# Mutations at the Interface between a Minibinder and a Bacterial Endonuclease Domain

## Starting design and its modelled pose

The target is a bacterial protein containing an endonuclease domain, and the chain shown may be only one domain of it. The binder is a 93-residue minibinder. Nothing here has been assayed: a model predicts every structure and every effect on binding.

Target sequence: MSNQYFVYIMTFAGNPVLYTGVTNNLKHRAVKHREKLADGFTKKSNMTKLVYFETCEDVNEAISKEKQIKEDSRQKKLGLIQPMNPEWIDLYENL

Starting binder sequence: DDEDDEELLRDFIDMAKEFLRQVFGVNADVRINKKGNVEIRLASQKEFKTLTKDTNYSKSIERILGDLPKNIPPEIFKQFIAILKAIADLARQ

The predicted pose of the binder on its target:
């Protein structure tokens, strides 16, 4: 049994908003976001981009980390993203 | 799936609030009323304002935000509208 949690940052094309979340199933959560945001006439620009994640084995640590990152300034969030994802690619494609 | 929809609704409401804060520069509450319509109340306001699908959410948002950032790129504004549509769609399920 795996106790694995993900603290993540998502955005959209153009990187306008940095939304932080926590989940135990990152791929499933990302798919669900995309499904609900997509319509048959909307371009990919409406889809979320996964730009950062880290793993935790303890749910309380994951929740605390998510709260900390959510309250961080944009500049602090960029400090998390740039080292591991300097090109701002959608990490979902690599899951 | 019903739990997934509740979690997604919560996520999208939070995304809408973060969009308002980070892109439009306003703190706001976002909720669903009894009729399943999205309502927004800026922290500076007393009352929630209901978004109407009949008038295109763009007019409702301009009315609520007033003179706030006129330089938002159309694609960024469309992303916000897509979030609001997802909230409304989930609320009807």
């Amino acid at each position: 049994m795996s106790n694995q949690y993900f603290v993540y940052i998502m955005t959209f094309a153009g990187n306008p908003v940095l939304y932080t979340g926590v989940t135990n199933n990152l791929k499933h959560r990302a798919v669900k976001h995309r499904e609900k945001l997509a319509d048959g006439f909307t371009k990919k620009s409406n889809m979320t981009k996964l730009v950062y994640f880290e793993t935790c084995e303890d749910v309380n640590e994951a929740i605390s980390k998510e709260k900390q990152i959510k309250e961080d300034s944009r500049q602090k969030k960029l400090g998390l993203i740039q080292p591991m994802n300097p090109e701002w690619i959608d990490l979902y494609e690599n899951l | 799936d019903d739990e997934d929809d509740e979690e997604l609704l919560r996520d999208f409401i939070d995304m809408a609030k973060e969009f308002l804060r980070q892109v439009f520069g306003v703190n706001a509450d976002v909720r669903i009323n009894k009729k399943g319509n999205v309502e927004i109340r800026l922290a500076s306001q007393k009352e929630f304002k209901t978004l109407t699908k009949d008038t295109n959410y763009s007019k409702s948002i301009e009315r609520i935000l007033g003179d706030l950032p006129k330089n938002i790129p159309p694609e960024i504004f469309k992303q916000f509208i897509a979030i609001l549509k997802a909230i409304a769609d989930l609320a009807r399920q």

In the modelled complex, two binder helices do the work. The first, long helix crosses a target surface rich in positive charge. Binder Asp5 pairs with target Lys36, Glu7 and Asp11 with target Arg29, and Asp14 with target Lys70. Between these acids, binder Leu8 and Phe12 lie against target His33 and Lys36, and Met15 rests on target Tyr19 and His33. Further along, binder Phe19, Gln22 and Val23 reach the target loop holding Phe12, Pro16, Val17 and Leu18. The binder's third helix supports this loop through Ile76, Gln79 and Ile83, places Ala82 beside target Asn46, and ends with Leu90 near target Lys36.

Each variant below carries its mutations together and is compared with the template, the best design at that point.

## L8I, D11N and K78Q

The variant combines L8I, D11N and K78Q, and the modelled interface stays about level, so the template is unchanged. In the template, binder Leu8 covers target Lys32, His33 and Lys36; Ile8 keeps the first two and trades Lys36 for Arg29. Binder Asp11 has a salt bridge to target Arg29 and hydrogen bonds to Tyr19 and His33. Asn11 lacks the charge but hydrogen-bonds to Arg29 and His33, which may offset much of the loss. Residue 78 only grazes target Asn46 either way.

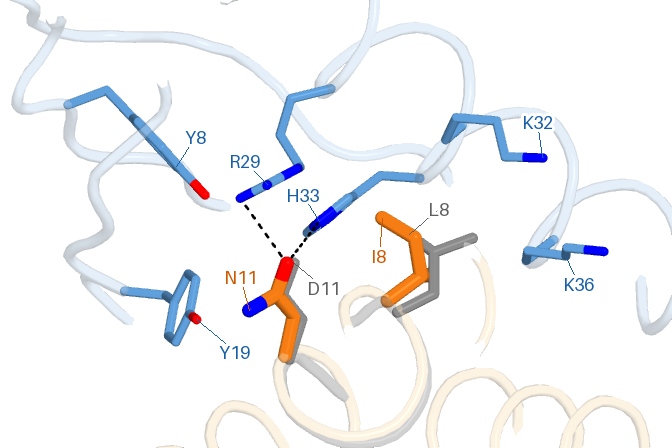
Close-up of L8I and D11N near target Tyr19, Arg29, Lys32, His33 and Lys36, with the old side chains gray, the new ones orange and the target's residues blue. Each close-up shows one of several predicted models, with close polar atoms joined by dashes; a bond that most other predictions lack is treated as absent in the text.

## F12Y, L90Q and Q93W

With F12Y, L90Q and Q93W in place, the modelled interface is again about as good as before, and the template stands. Binder Phe12 sits on target His33, Lys36 and Leu37. Tyr12 keeps all three contacts and adds a hydrogen bond to His33, probably because it retains the aromatic ring. At the far end of the third helix, Leu90 rests on target Lys36, while Gln90 merely brushes it. Trp93, in a loop, finds no lasting partner on the target.

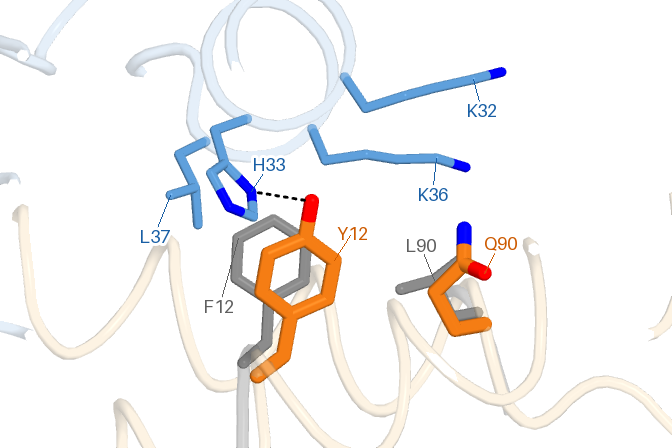
Close-up of F12Y and L90Q near target Lys32, His33, Lys36 and Leu37.

## R21H, E75I and K78H

R21H, E75I and K78H together leave the modelled interface essentially unchanged, and none is carried forward. Binder Arg21 lies near target Lys77, a pairing of like charges; His21 has no stable contact there. Ile75 settles against target Ser45, which Glu75 only grazes, and His78 touches target Asn46 as lightly as Lys78 does. The original side chains make little favorable contact at these three positions, which may be why replacing them matters so little.

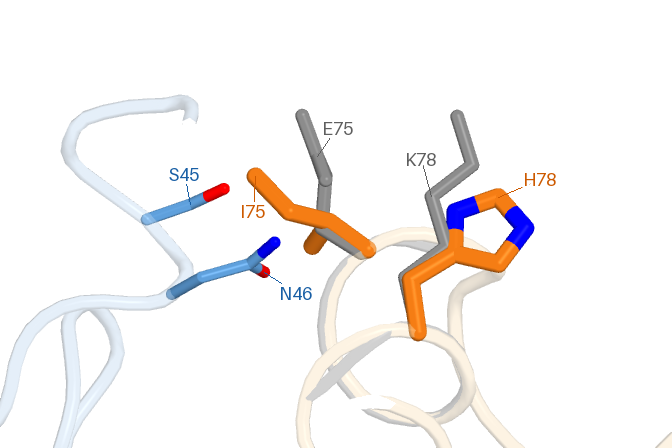
Close-up of E75I and K78H near target Ser45 and Asn46.

## E7R, K78F and Q79V

For the variant with E7R, K78F and Q79V, the modelled interface deteriorates, and the template is kept. Binder Glu7 forms a salt bridge with target Arg29. Arg7 stays against the same residue but now presents a like charge, and that repulsion is a plausible cause of the decline. It may not be the only one: binder Gln79 hydrogen-bonds through its side chain to the backbone of target Ala13 and Ser45, and Val79 keeps only the packing on target Phe12. Phe78 makes no lasting contact.

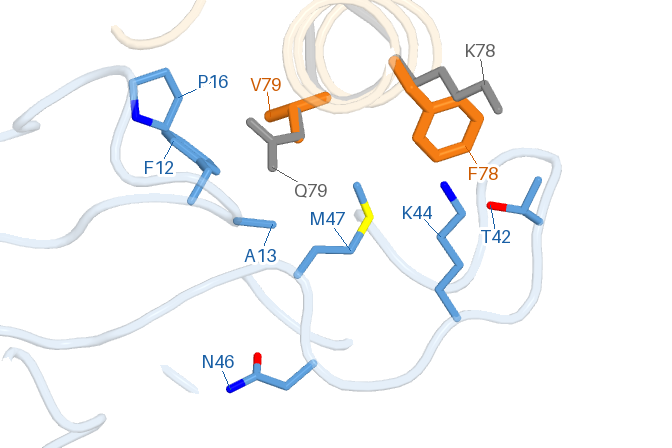
Close-up of K78F and Q79V near target Phe12, Ala13, Pro16, Asn46 and Met47.

## D11E, E18Q and I76M

Combining D11E, E18Q and I76M also makes the modelled interface deteriorate, so all three are dropped. Glu11 retains the salt bridge to target Arg29 and the hydrogen bond to target His33, but not Asp11's hydrogen bond to target Tyr19. Gln18 gains contact with target Tyr19 and Lys70, which Glu18 lacks or barely has, and Met76 stays on target Pro16 as Ile76 does. These contacts do not explain the decline, since D11N also loses the Tyr19 bond in a variant that holds level.

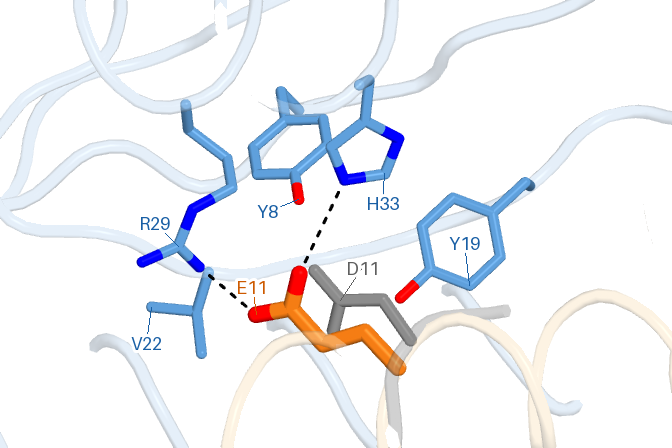
Close-up of D11E near target Tyr8, Tyr19, Val22, Arg29 and His33.

## D5N, L8E and E18Y

This variant carries D5N, L8E and E18Y, and its modelled interface deteriorates sharply; the template remains in place. Binder Asp5 forms a salt bridge with target Lys36, whereas Asn5 makes no lasting contact, as might be expected once the negative charge is gone. Glu8 gains a salt bridge to target Arg29 but gives up Leu8's contacts with target His33 and Lys36. Tyr18 settles against target Tyr19 and Lys70. The separate effects of the three mutations cannot be told apart.

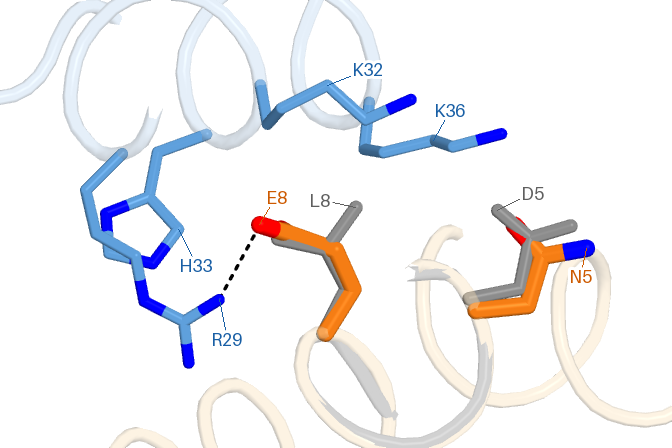
Close-up of D5N and L8E near target Arg29, Lys32, His33 and Lys36.

## E7R, V23I and E75L

E7R returns here beside V23I and E75L, and the modelled interface deteriorates, leaving the template as it was. The salt bridge between binder Glu7 and target Arg29 again gives way to two neighboring positive charges, the likeliest reason for the decline. The other two mutations add contact: Ile23 reaches target Val17 as well as Pro16, and Leu75 rests on target Ser45. Binder Phe19, however, loses its hold on Pro16.

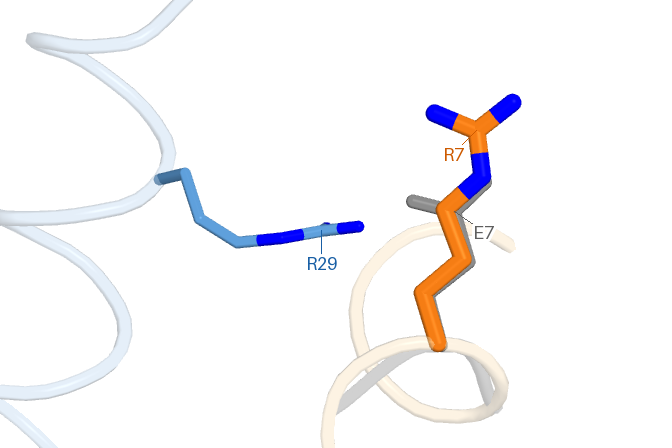
Close-up of E7R near target Arg29.

## F19Y, R21K and Q79Y

In the variant with F19Y, R21K and Q79Y, the modelled interface neither improves nor deteriorates noticeably, and the template does not change. Tyr19 keeps every contact of binder Phe19, with target Phe12, Pro16 and Val17. Lys21 no longer has a stable contact near target Lys77. Tyr79 loses the hydrogen bonds that Gln79 makes to the target backbone, yet it spreads over target Phe12, Ala13, Phe41 and Met47. That broad aromatic contact may compensate for the lost bonds.

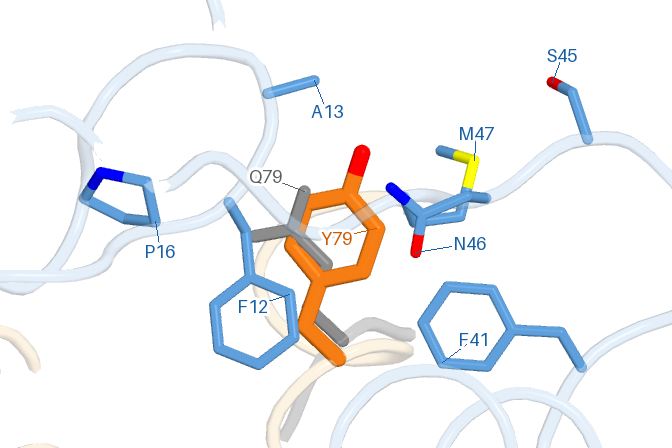
Close-up of Q79Y near target Phe12, Ala13, Phe41, Asn46 and Met47.

## E7Q, L8I and I83V

The modelled interface improves with E7Q, L8I and I83V, and all three mutations enter the template. Gln7 gives up the salt bridge to target Arg29 but still lies against it. Ile8 stays on target Lys32 and His33, and Val83 remains on target Phe12 just as Ile83 does. Nearby, binder Asp5 gains a salt bridge to target Lys32. The contacts give no clear reason for the gain, and the variant does not show which mutation matters. L8I also appears in an earlier variant that holds level, with different partners.

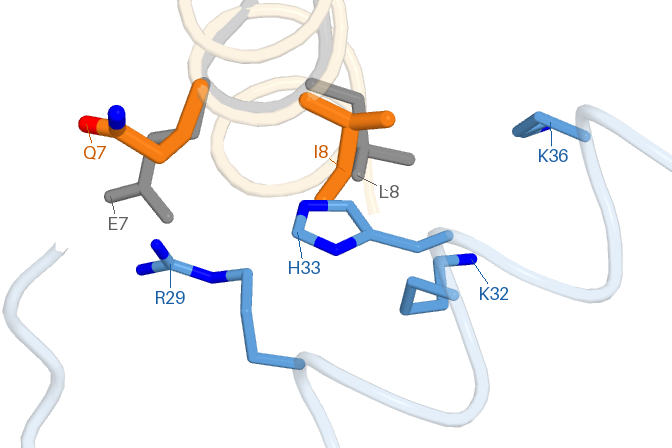
Close-up of E7Q and L8I near target Arg29, Lys32, His33 and Lys36.

## F12M, Q22V and Q79W

F12M, Q22V and Q79W, added to the new template, cause the modelled interface to deteriorate sharply, and they are not kept. Met12 holds target His33 and Leu37 but loses Lys36. Binder Gln22 uses its side chain to hydrogen-bond to the backbone of target Leu18; Val22 cannot, since its side chain is nonpolar, and this probably contributes to the drop. Trp79 likewise replaces hydrogen bonds to the target backbone with contact on target Phe12, Phe41 and Met47.

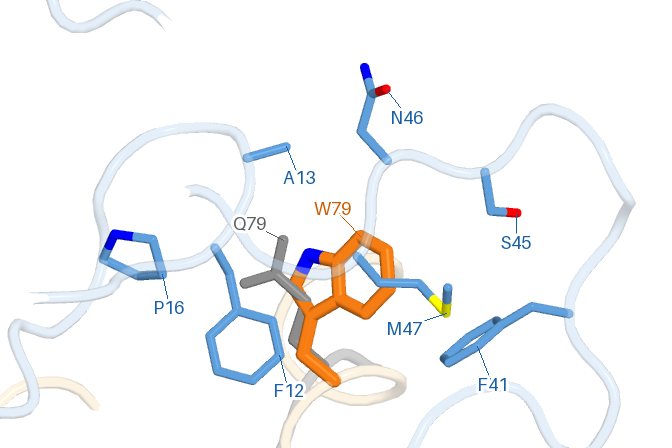
Close-up of Q79W near target Phe12, Ala13, Phe41, Asn46 and Met47.

## M15I, S60A and A82V

Once M15I, S60A and A82V are introduced, the modelled interface improves, and the three join the template. Ile15 keeps binder Met15's contacts with target Phe12 and Tyr19 while losing Thr48. Residue 60, in the second helix, touches nothing on the target before or after. Val82 exchanges Ala82's contact with target Asn46 for Gly40 and Phe41, and a larger nonpolar side chain plausibly suits Phe41 better. How the gain divides among the three mutations is unknown.

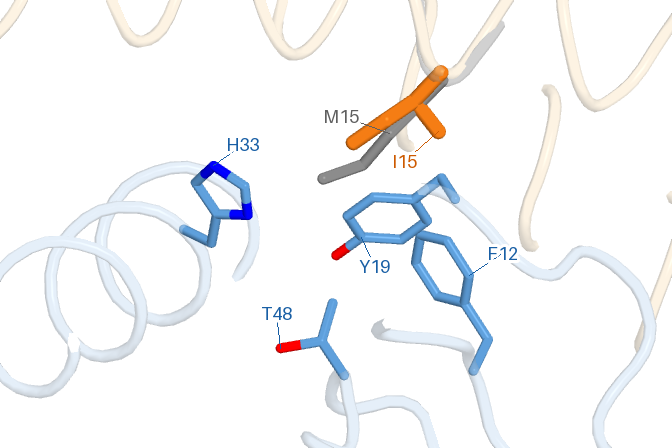
Close-up of M15I near target Phe12, Tyr19, His33 and Thr48.

## F12V, D14R and E18R

Under F12V, D14R and E18R, the modelled interface deteriorates sharply, and the template is retained. Val12 touches only target Leu37, where binder Phe12 also covers His33 and Lys36. Binder Asp14 forms a salt bridge with target Lys70; Arg14 sets a like charge beside that lysine, a likely source of repulsion, although it hydrogen-bonds to target Tyr19. Arg18 similarly comes close to target Lys77. With three substantial changes at once, no single one can be held responsible.

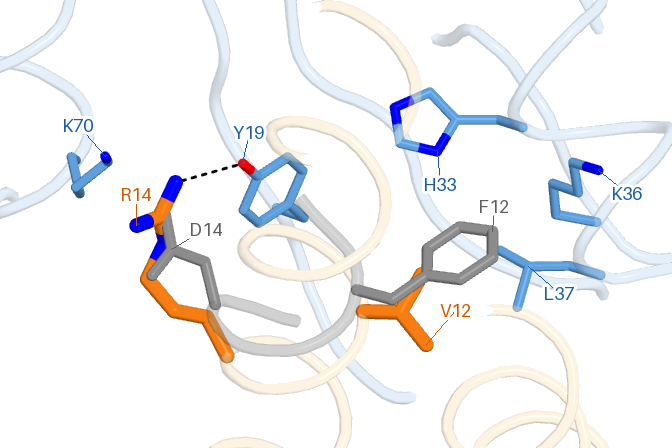
Close-up of F12V and D14R near target Tyr19, His33, Lys36, Leu37 and Lys70.

## Q7H, F19Y and Q22L

The modelled interface deteriorates sharply in the variant with Q7H, F19Y and Q22L, so the template carries on without them. His7 stays on target Arg29 as Gln7 does, and Tyr19 again matches all of Phe19's contacts. The clearest local loss is at residue 22: Leu22 only skims target Pro16 and Val17, and its nonpolar side chain cannot replace Gln22's hydrogen bond to the backbone of target Leu18. New salt bridges from binder Asp1 to target Lys32 and from Asp4 to target Arg29 do not prevent the decline.

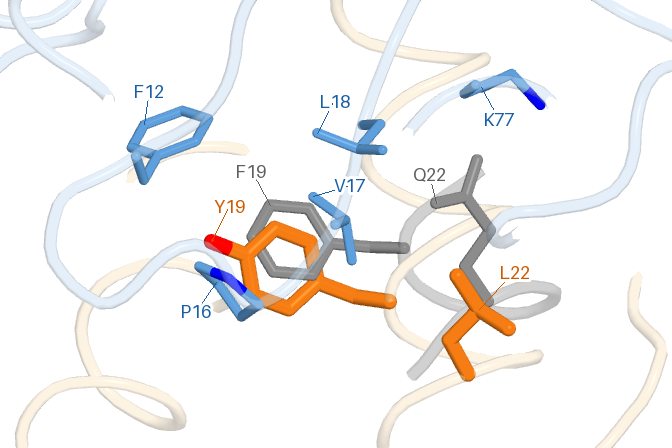
Close-up of F19Y and Q22L near target Phe12, Pro16, Val17, Leu18 and Lys77.

## F12D, F19L and V82M

Here F12D, F19L and V82M are combined; the modelled interface deteriorates sharply, and the template is untouched. Asp12 has no lasting contact, so the coverage of target His33, Lys36 and Leu37 disappears, as might be expected when a small charged side chain replaces a large aromatic one. Leu19 keeps target Phe12 and Val17 but loses Pro16. Met82 leaves target Gly40 and Phe41 for Met47. The mutations are not separated, so their shares remain open.

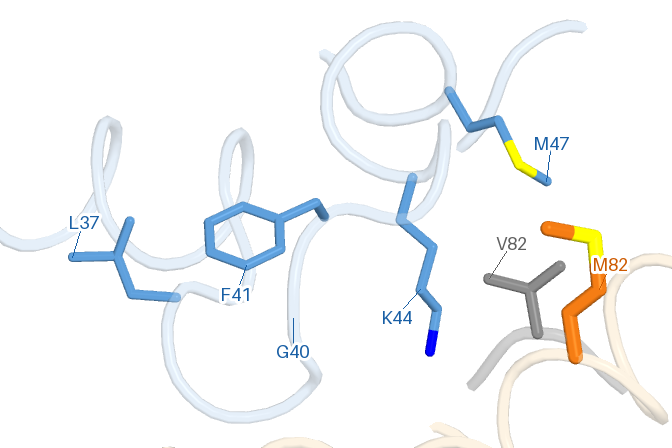
Close-up of V82M near target Leu37, Gly40, Phe41 and Met47.

## D4E, V82I and V83I

D4E, V82I and V83I bring no clear change to the modelled interface, and the template stays the same. Glu4 still lies against target His28 but lacks Asp4's hydrogen bond to it. Ile82 keeps target Gly40 and Phe41, and Ile83 keeps target Phe12. Valine and isoleucine are both compact and nonpolar, which probably explains why they are interchangeable here.

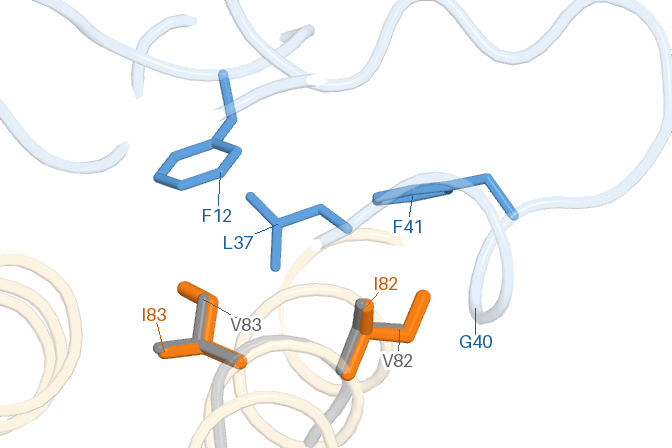
Close-up of V82I and V83I near target Phe12, Leu37, Gly40 and Phe41.

## D4T, F19V and Q22L

With D4T, F19V and Q22L, the modelled interface deteriorates sharply, and none of the three is adopted. Thr4 makes no lasting contact with target His28. Val19 touches only target Val17, probably because it is too small to reach Phe12 and Pro16 as Phe19 does. Leu22 rests on Val17 but again lacks the hydrogen bond to the backbone of target Leu18. Which loss weighs most cannot be determined.

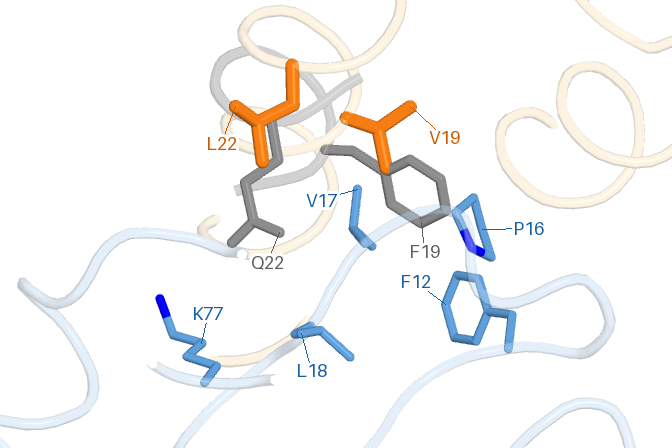
Close-up of F19V and Q22L near target Phe12, Pro16, Val17 and Leu18.

## The best design overall

The best design is the template that carries E7Q, L8I, M15I, S60A, A82V and I83V. Its modelled interface improves on that of the starting design, and its pose is predicted with confidence.

Final binder sequence: DDEDDEQILRDFIDIAKEFLRQVFGVNADVRINKKGNVEIRLASQKEFKTLTKDTNYSKAIERILGDLPKNIPPEIFKQFIVVLKAIADLARQ

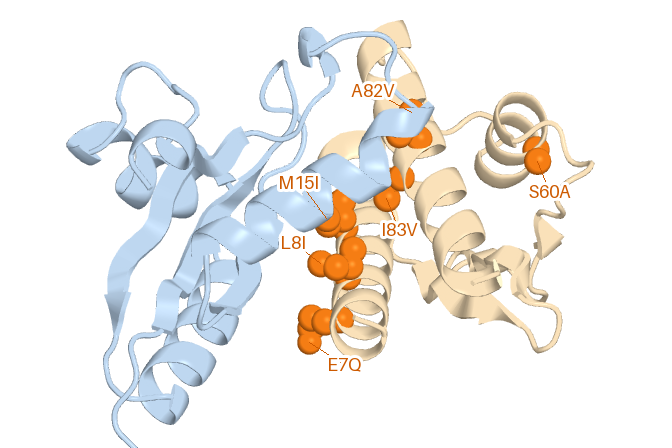
The whole final complex, with the target in pale blue, the binder in pale orange and the side chains that differ from the start as orange spheres.

## What this target wants from a binder

The predictions favor a first helix that alternates acids with nonpolar side chains. Acids at binder positions 5 and 14 answer target Lys36 and Lys70, and the variants that remove them deteriorate sharply, though always alongside other mutations. Position 11 pairs with target Arg29 and His33; Asp serves well, and Asn appears tolerable. At position 7, next to target Arg29, Arg is best avoided, since both variants with it deteriorate, while Gln belongs to an improved set.

Position 12 calls for a large aromatic side chain over target His33, Lys36 and Leu37: Tyr holds level, while Met, Val and Asp all appear in variants that deteriorate sharply. Position 8 favors Leu or Ile over Glu. At position 19, Phe covers the target loop at Phe12, Pro16 and Val17. Tyr preserves those contacts, although its two variants fare differently, and the smaller Leu and Val lose some of them.

Gln22 deserves particular care. Each variant that replaces it with Val or Leu loses the hydrogen bond to the backbone of target Leu18 and deteriorates sharply, though never as a lone mutation. On the third helix, Val or Ile suits position 82, facing target Gly40 and Phe41, and position 83, facing target Phe12. Gln79 is a sound choice for its hydrogen bonds to the target backbone; Tyr may substitute, while Val and Trp occur only in variants that deteriorate.

Overall, the predictions favor negative charge near the target's lysines, aromatic bulk at positions 12 and 19, and a polar side chain at position 22. They advise against adding positive charge along the first helix where it faces target Arg29, Lys70 and Lys77.